Shaping a minibinder against a ComEA family protein

A single tyrosine stands among the lysines of this site, its only aromatic residue. The site belongs to a ComEA family DNA-binding protein from Candidatus Cyanaurora vandensis, and a 94-residue minibinder meets it with its second and third helices. All structures and binding effects here are model predictions, not experimental findings.

Target sequence: QHKKHVTIHHKHRRPALGDAPTVRSAPLKPDAPKTVKSSTVVVDLNRATATELQQVKGIGKATADKIMAGRPYTAPTELVTKKVMSQKQFDKYKAQFTVTQ

Starting binder: PSAEEILVDILTRIRREGSAGIEESEDDIDIRNNADNAIVSAREGLAGDPAAYNRALDHLDDLEEAAKRRRYLRRLVRRARRILREAGEALASQ

Predicted complex (target, then binder):
């Protein structure tokens, strides 16, 4: 016995979900070890954890904390305009930064 | 004092001297960041984390570059690197 008058439920159910990319926003992977290869790491300045930020060679804990304190970013160059790091240090590591919304 | 305490004292002095100028230069930003980064990584490295030990050495390299126009600070960075290496060698030979 299950009776839901179901006539309309398509209406707000977007079955399109299919891929529910849910996986990305899962409550977080446990502290599983990340694959790390410093020369190819790219971190999202708005979303990366402090640990992920520190995978970039020039970014230690203090710098990661400053990066997080300056969020949100619209472009990686805001690290310099917000004085999180110098222009010289930014140029050295800039290939490893990205910003997504 | 332990090697960690001596190292932290030197790095703290570098950080303080790098912030003493009246106008903040790009070098001052890097000196503060890299000294602070080195302190954290060195503590972790001397507590037995080899990756943190290597990160501390990398931060000292960046710190030395940032301090390259300040002879006294460069000397302190080189001394800090020597202390860190000697302490790391002692840990590796346990």
């Amino acid at each position: 016995q299950h009776k839901k008058h179901v006539t309309i439920h398509h209406k707000h159910r977007r079955p399109a979900l299919g891929d529910a990319p849910t996986v990305r926003s899962a409550p977080l992977k446990p502290d599983a070890p990340k694959t790390v290869k410093s020369s190819t790491v790219v971190v999202d300045l708005n979303r990366a954890t402090a640990t992920e930020l520190q995978q970039v060679k020039g970014i230690g804990k203090a710098t990661a904390d400053k990066i997080m304190a300056g969020r949100p970013y619209t472009a990686p160059t805001e690290l310099v305009t917000k004085k999180v790091m110098s222009q010289k240090q930014f140029d050295k590591y800039k290939a490893q930064f990205t910003v997504t919304q | 004092p332990s090697a960690e305490e001596i190292l932290v004292d030197i790095l703290t002095r570098i950080r303080r001297e790098g912030s003493a100028g009246i106008e903040e230069s790009e070098d001052d930003i890097d000196i503060r960041n890299n000294a602070d980064n080195a302190i954290v990584s060195a503590r972790e490295g001397l507590a037995g984390d080899p990756a943190a030990y290597n990160r501390a050495l990398d931060h000292l390299d960046d710190l030395e570059e940032a301090a390259k126009r300040r002879r006294y600070l460069r000397r302190l960075v080189r001394r800090a690197r020597r202390i860190l290496r000697e302490a790391g060698e002692a840990l590796a030979s346990q």

Each design is compared with the template, the best design so far.

I29F/D30E changes binder Ile29, which rests on target Met85, and Asp30, which hydrogen-bonds to target Ser86. Predicted engagement falls sharply, and no reliable bound structure emerges. The larger side chains may not fit, though either swap could be responsible.

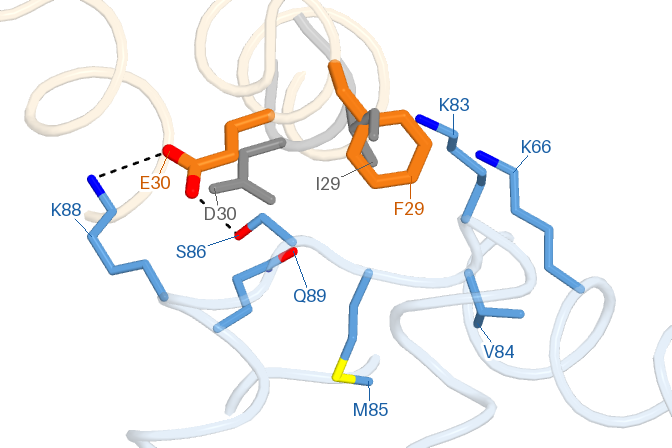
I29F/D30E near target Met85 and Ser86, with old side chains gray, new ones orange and target residues blue. Here and below, any dashes link polar atoms that lie close in one sampled model; a bond that most other predictions lack is treated as absent in the text.

E23L/R69H alters two binder loop residues without lasting target contacts. The model suggests higher affinity, and this becomes the template. Neither new residue engages the target, so although binder Asn34 gains a hydrogen bond to target Gln89, the cause is unclear.

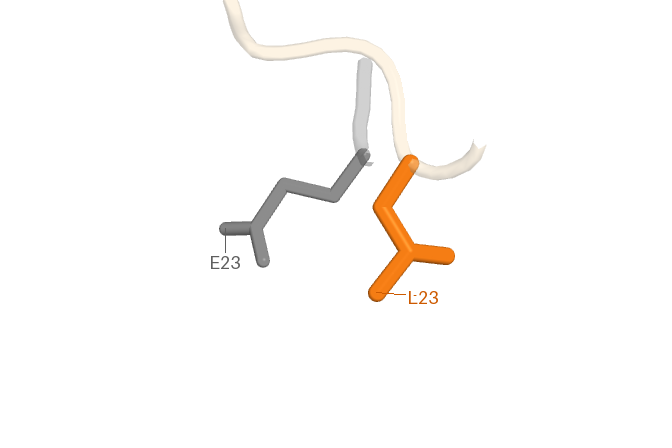
E23L, with the old binder overlaid on the new pose and no target residue close enough to draw.

R55L/D58Y replaces binder Arg55, which grazes target Gln54, and Asp58, which lies against target Lys57. The variant behaves as a weaker binder in the prediction. Both new residues contact Lys57, and Tyr58 packs against and hydrogen-bonds to target Tyr93, but the Asn34 bond disappears. Added packing perhaps cannot repay losing that bond and an acid beside a lysine.

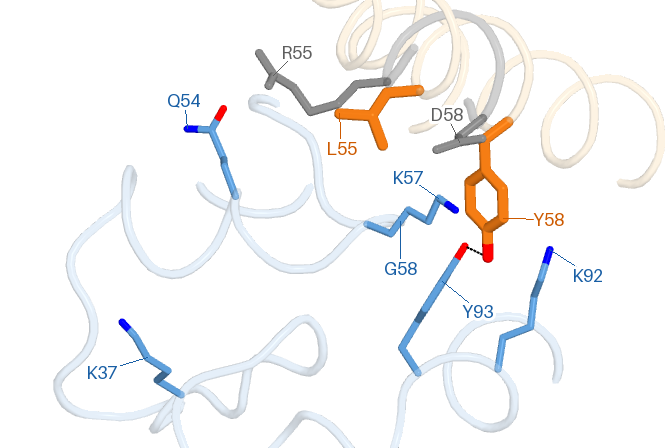
R55L/D58Y near target Gln54, Lys57 and Tyr93.

I29Y/N33Y changes binder Ile29, now against target Lys83 and Met85, and Asn33, which hydrogen-bonds to target Lys66 and the Val84 backbone. Computed engagement is greatly reduced, with no dependable pose. Two rings probably crowd this stretch, and tyrosine is unlikely to reproduce asparagine's short-range bonds.

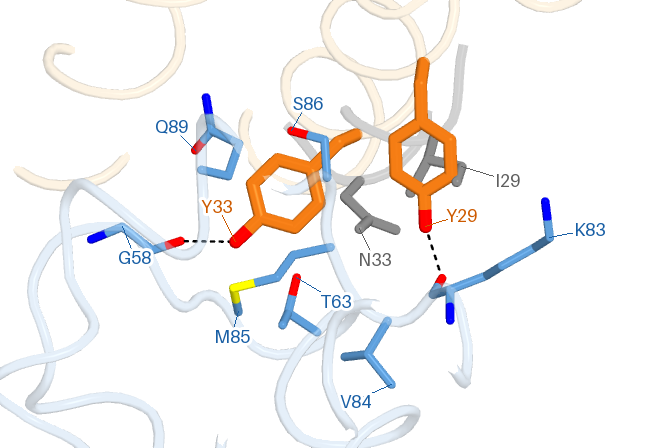
I29Y/N33Y near target Lys83, Val84 and Met85.

I29R/N37R replaces the same isoleucine and binder Asn37, which hydrogen-bonds to the target backbone from Lys61 to Thr63 and to the Thr63 side chain. The model suggests far lower affinity and cannot place the binder confidently. Long, positive side chains plausibly clash with a lysine-rich surface.

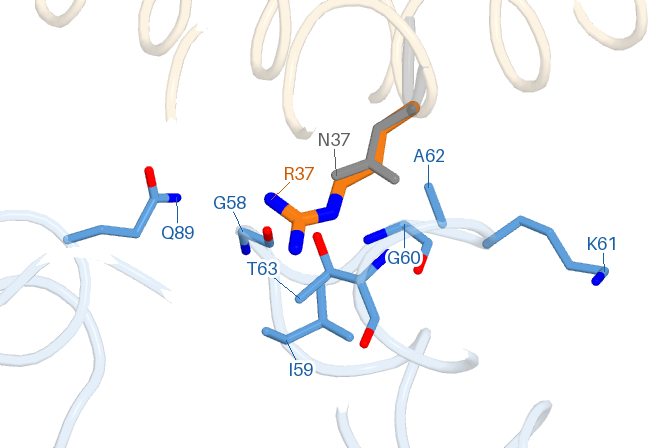
N37R, overlaid on the earlier pose, near target Gly60 to Thr63.

I29L/E65N changes binder Ile29 again, along with Glu65, which forms a salt bridge with target Lys88. The variant is predicted to bind less well. Leu29 keeps the packing and adds target Ser86, while Asn65 loses steady contact. Binder Asp27 and Asp30 take up Lys88, but several hydrogen bonds vanish. The missing charge at 65 may contribute.

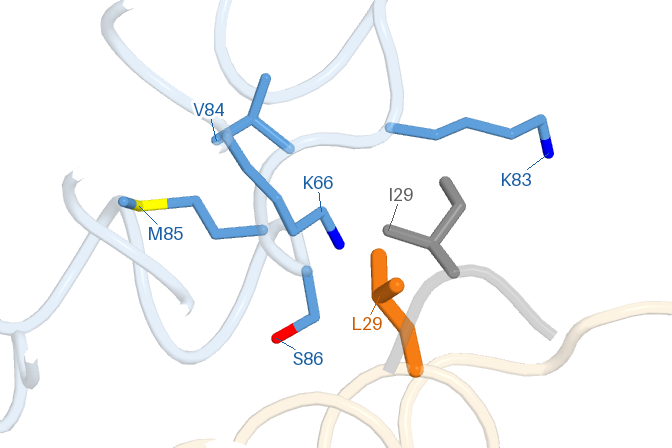
I29L near target Lys83, Met85 and Ser86.

E26S/D30A shortens binder Glu26, which touches target Ser86 and bonds to the Gln87 backbone, and Asp30, which bonds to both the side chain and backbone of Ser86. Predicted engagement drops steeply, leaving no trustworthy pose. Two negative charges are gone, and alanine's side chain cannot hydrogen-bond, which may matter beside Ser86.

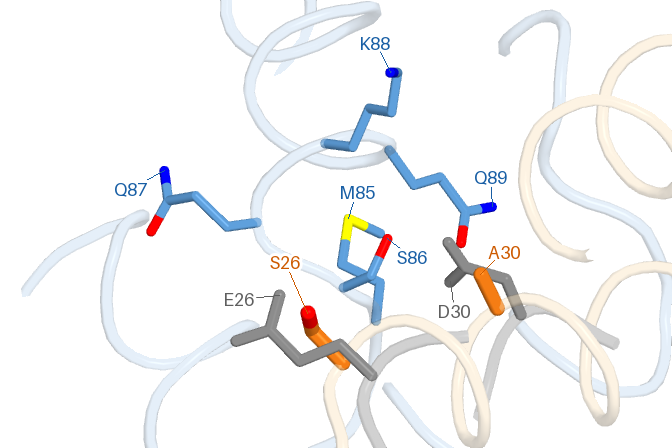
E26S/D30A near target Ser86, Gln87 and Lys88.

I29M/D30Y returns to the binder pair facing target Lys83, Met85 and Ser86. The model suggests much lower affinity, again without a credible complex. Tyrosine may be too bulky to bond to Ser86, though methionine's share is unknown.

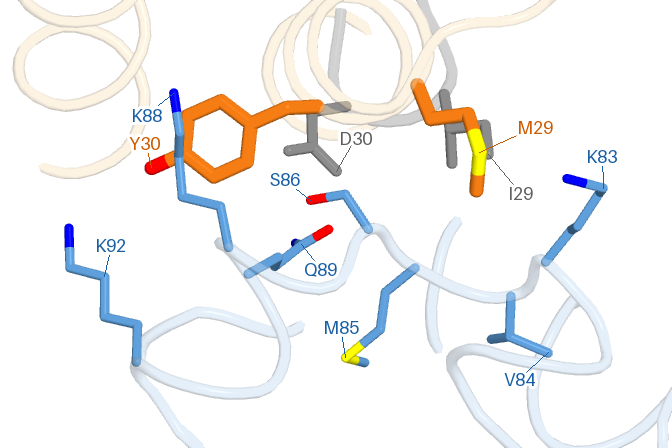
I29M/D30Y near target Lys83, Met85 and Ser86.

N37D/E65D changes binder Asn37, at the target's Gly60 to Thr63 turn, and Glu65, paired with target Lys88. The variant is a stronger binder in the model and becomes the template. Asp37 keeps the hydrogen bonds and extends them to the Gly60 backbone, while Asp65 retains the salt bridge. Backbone NH groups at the start of a helix welcome a carboxylate, a likely explanation, although neither swap is tested alone.

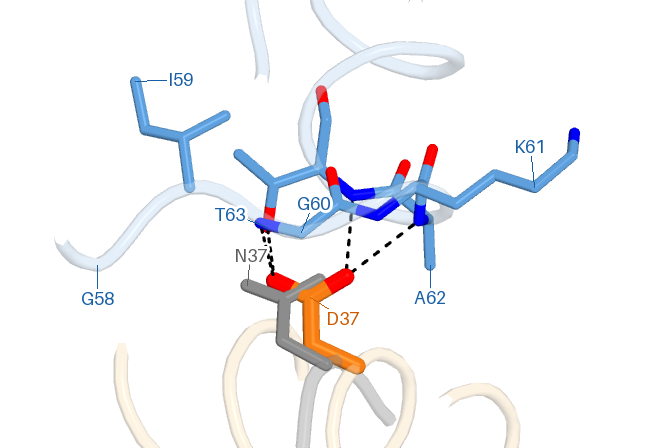
N37D near target Gly60, Lys61, Ala62 and Thr63.

D37S/D62L replaces that new binder aspartate at the turn, and Asp62, which in this template only brushes target Lys92 and Tyr93. Computed engagement is far poorer. Ser37 merely touches target Gly60, and Leu62 lies against target Gly58 and Lys92. Losing the hydrogen bonds to the turn and two negative charges probably outweighs the new packing.

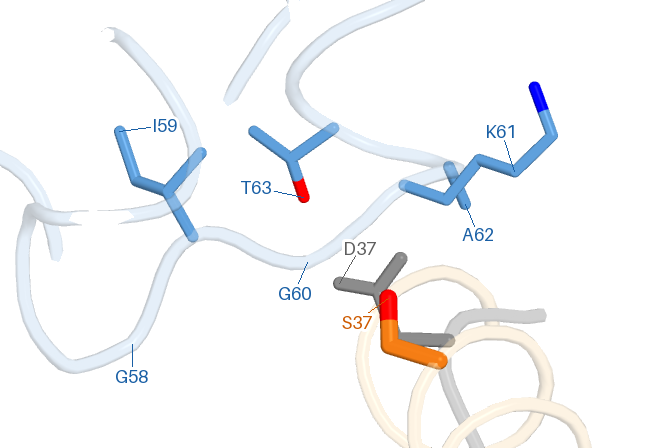
D37S near target Gly60 to Thr63.

E26D/D30E exchanges the lengths of two binder acids: Glu26, bonded to the backbone of target Gln87 and Lys88, and Asp30, bonded to target Ser86 and Lys88. The model leaves affinity about where it was, and the template stays. Asp26 still bonds to Gln87 and Glu30 to Ser86, though both lose Lys88. Glutamate can evidently serve at 30, which casts suspicion on phenylalanine in I29F/D30E.

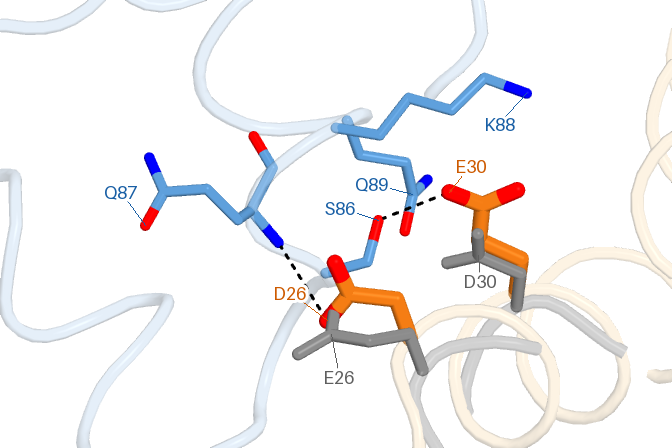
E26D/D30E near target Ser86 to Gln89, with the old binder overlaid on the new pose.

E26G/R75P removes the side chain of binder Glu26, with its bonds to target Gln87 and Lys88, and changes Arg75, which has no regular target contact. The variant is predicted to bind better and becomes the template. Gly26 only skims target Ser86, and Pro75 stays off the interface. Binder Asp30 regains the Ser86 backbone and Asn34 regains target Gln89, although other contacts lapse. A subtle resettling may be responsible, but neither swap can be credited alone.

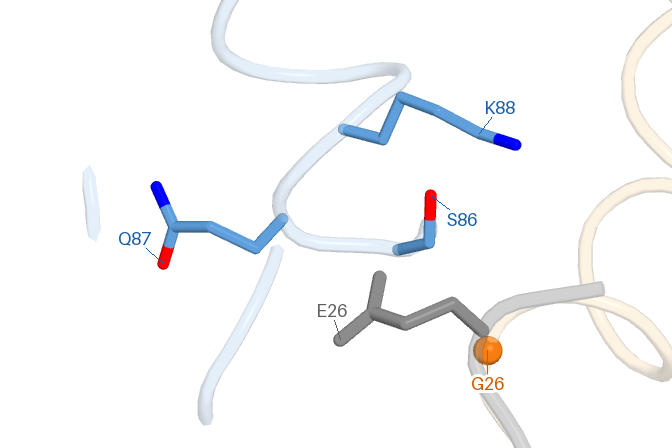
E26G near target Ser86, Gln87 and Lys88.

D30N/D62S neutralizes binder Asp30, bonded to target Ser86, and Asp62, which now hydrogen-bonds to target Gln89 and Tyr93 and pairs with Lys92. Predicted engagement is reduced. Asn30 bonds to Gln89 instead of Ser86, and Ser62 hardly reaches Lys92. Either lost set of polar contacts could explain the decline.

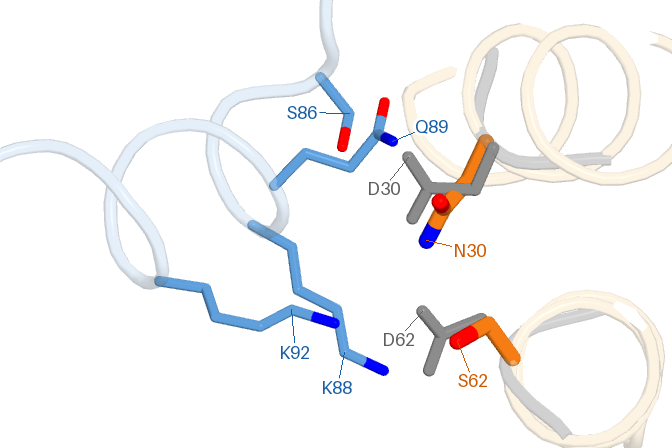
D30N/D62S near target Ser86, Gln89 and Lys92, with the old binder overlaid on the new pose.

D36G/D62I changes binder Asp36, which just grazes target Ala62, and Asp62, with its bonds to target Gln89, Lys92 and Tyr93. The model suggests far lower affinity. Gly36 still grazes Ala62, while Ile62 only brushes target Gly58. A hydrocarbon cannot replace those polar bonds, and glycine may also loosen the helix.

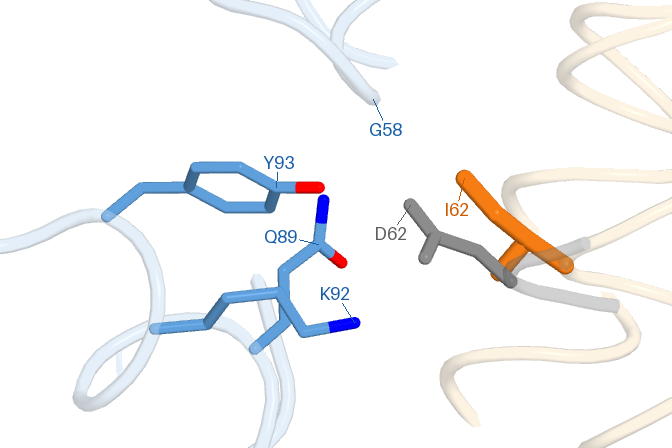
D62I near target Gly58, Gln89, Lys92 and Tyr93.

R32Y/V40A replaces binder Arg32, close to the like-charged target Lys66, and Val40, in light contact with target Lys61. The variant is a much weaker binder in the prediction. Tyr32 lies against Lys66, and Ala40 still brushes Lys61. With a repulsion removed, the contacts do not explain the loss.

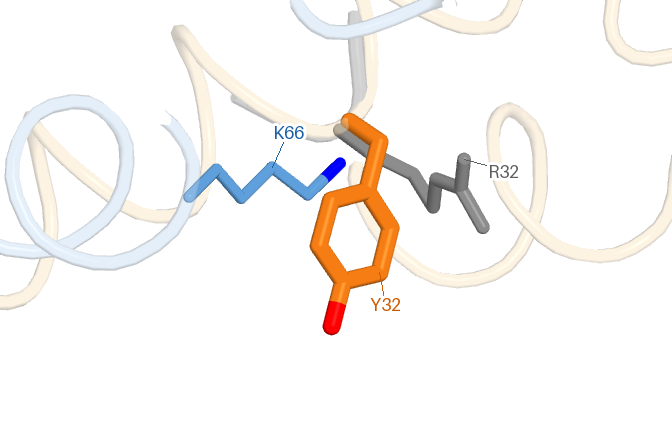
R32Y beside target Lys66.

D27E/D30S changes binder Asp27, paired with target Lys88, and Asp30, which bonds to target Ser86 and touches Gln89. Computed engagement is comparable, so the template stays. Glu27 loses steady contact, while Ser30 keeps a bond to Ser86 and binder Asp36 pairs with target Lys66. Position 30 may need that hydrogen bond more than a charge.

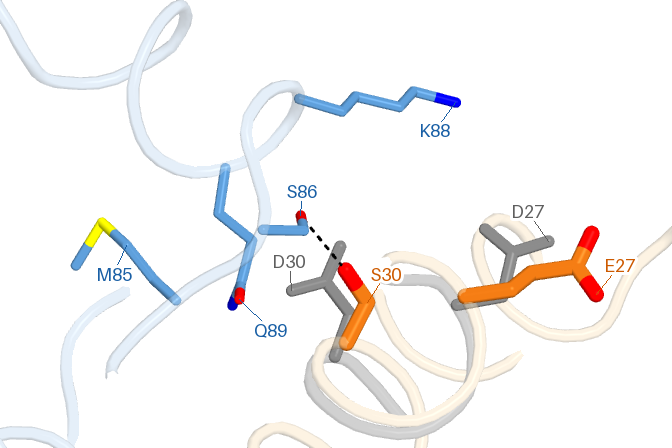
D27E/D30S near target Ser86, Lys88 and Gln89.

G26L/D65S changes binder Gly26, skimming target Ser86, and Asp65, paired with target Lys88. The model suggests lower affinity. Leu26 settles against Ser86, but Ser65 scarcely reaches Lys88. As with E65N, the lost salt bridge is a plausible cause.

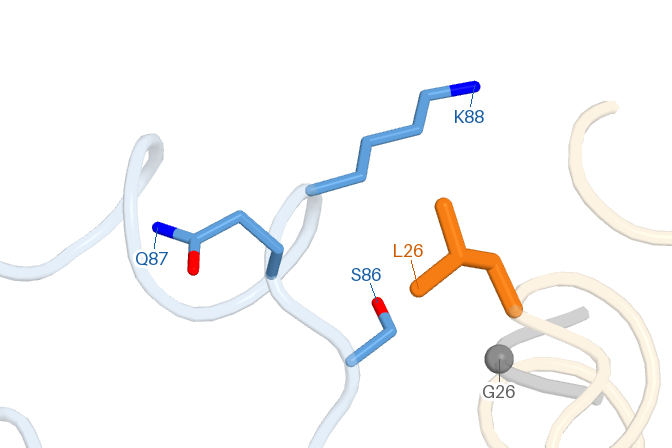
G26L near target Ser86, Gln87 and Lys88.

I29L/A66I replaces binder Ile29, on target Lys83 and Met85, and binder Ala66, which grazes target Lys88. The variant is predicted to bind far less well. Leu29 keeps both partners, Ile66 brushes target Gln89, and binder Asn34 loses its bond to that glutamine. Such small contact changes leave the size of the drop unexplained.

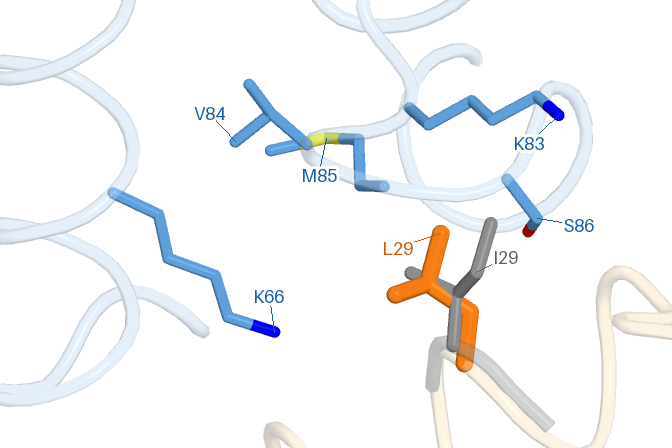
I29L near target Lys83, Met85 and Ser86.

The best design overall carries E23L/E26G/N37D/E65D/R69H/R75P. It is predicted to bind far better than the starting binder, with a confidently modelled interface.

Final binder: PSAEEILVDILTRIRREGSAGILESGDDIDIRNNADDAIVSAREGLAGDPAAYNRALDHLDDLEDAAKHRRYLRPLVRRARRILREAGEALASQ

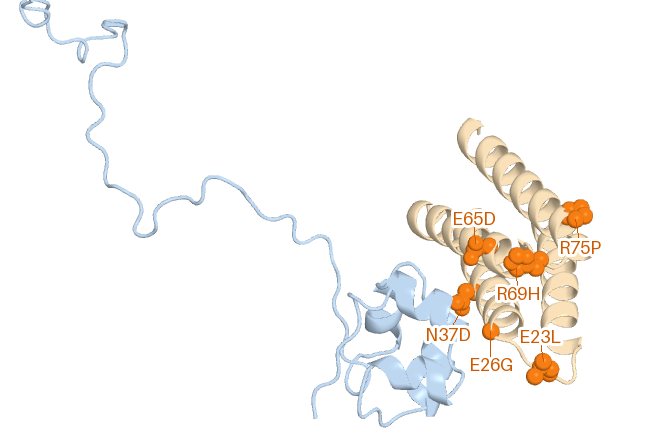
The whole final complex, with the target pale blue, the binder pale orange and side chains that differ from the start as orange spheres.

The predictions favor short acidic side chains at three binder positions: Asp37 against the target's Gly60 to Thr63 backbone, Asp62 among target Gln89, Lys92 and Tyr93, and Asp65 beside target Lys88. Between the target's two patches, binder Asn33 bonds to target Lys66 and Val84, and Asn34 to Gln89. Position 30 appears to need a hydrogen bond to target Ser86, which aspartate, glutamate or serine can supply. Isoleucine is the safest choice at 29, against target Lys83 and Met85, since every design replacing it fares worse, while position 26 can do without a side chain.

The predictions disfavor aromatic rings at binder positions 29, 30 and 33, arginine or serine at 37, and neutral residues at 62 or 65. Because the swaps always come in pairs, these preferences are inferences, but together they point to compact, precisely placed polar groups over added hydrophobic bulk.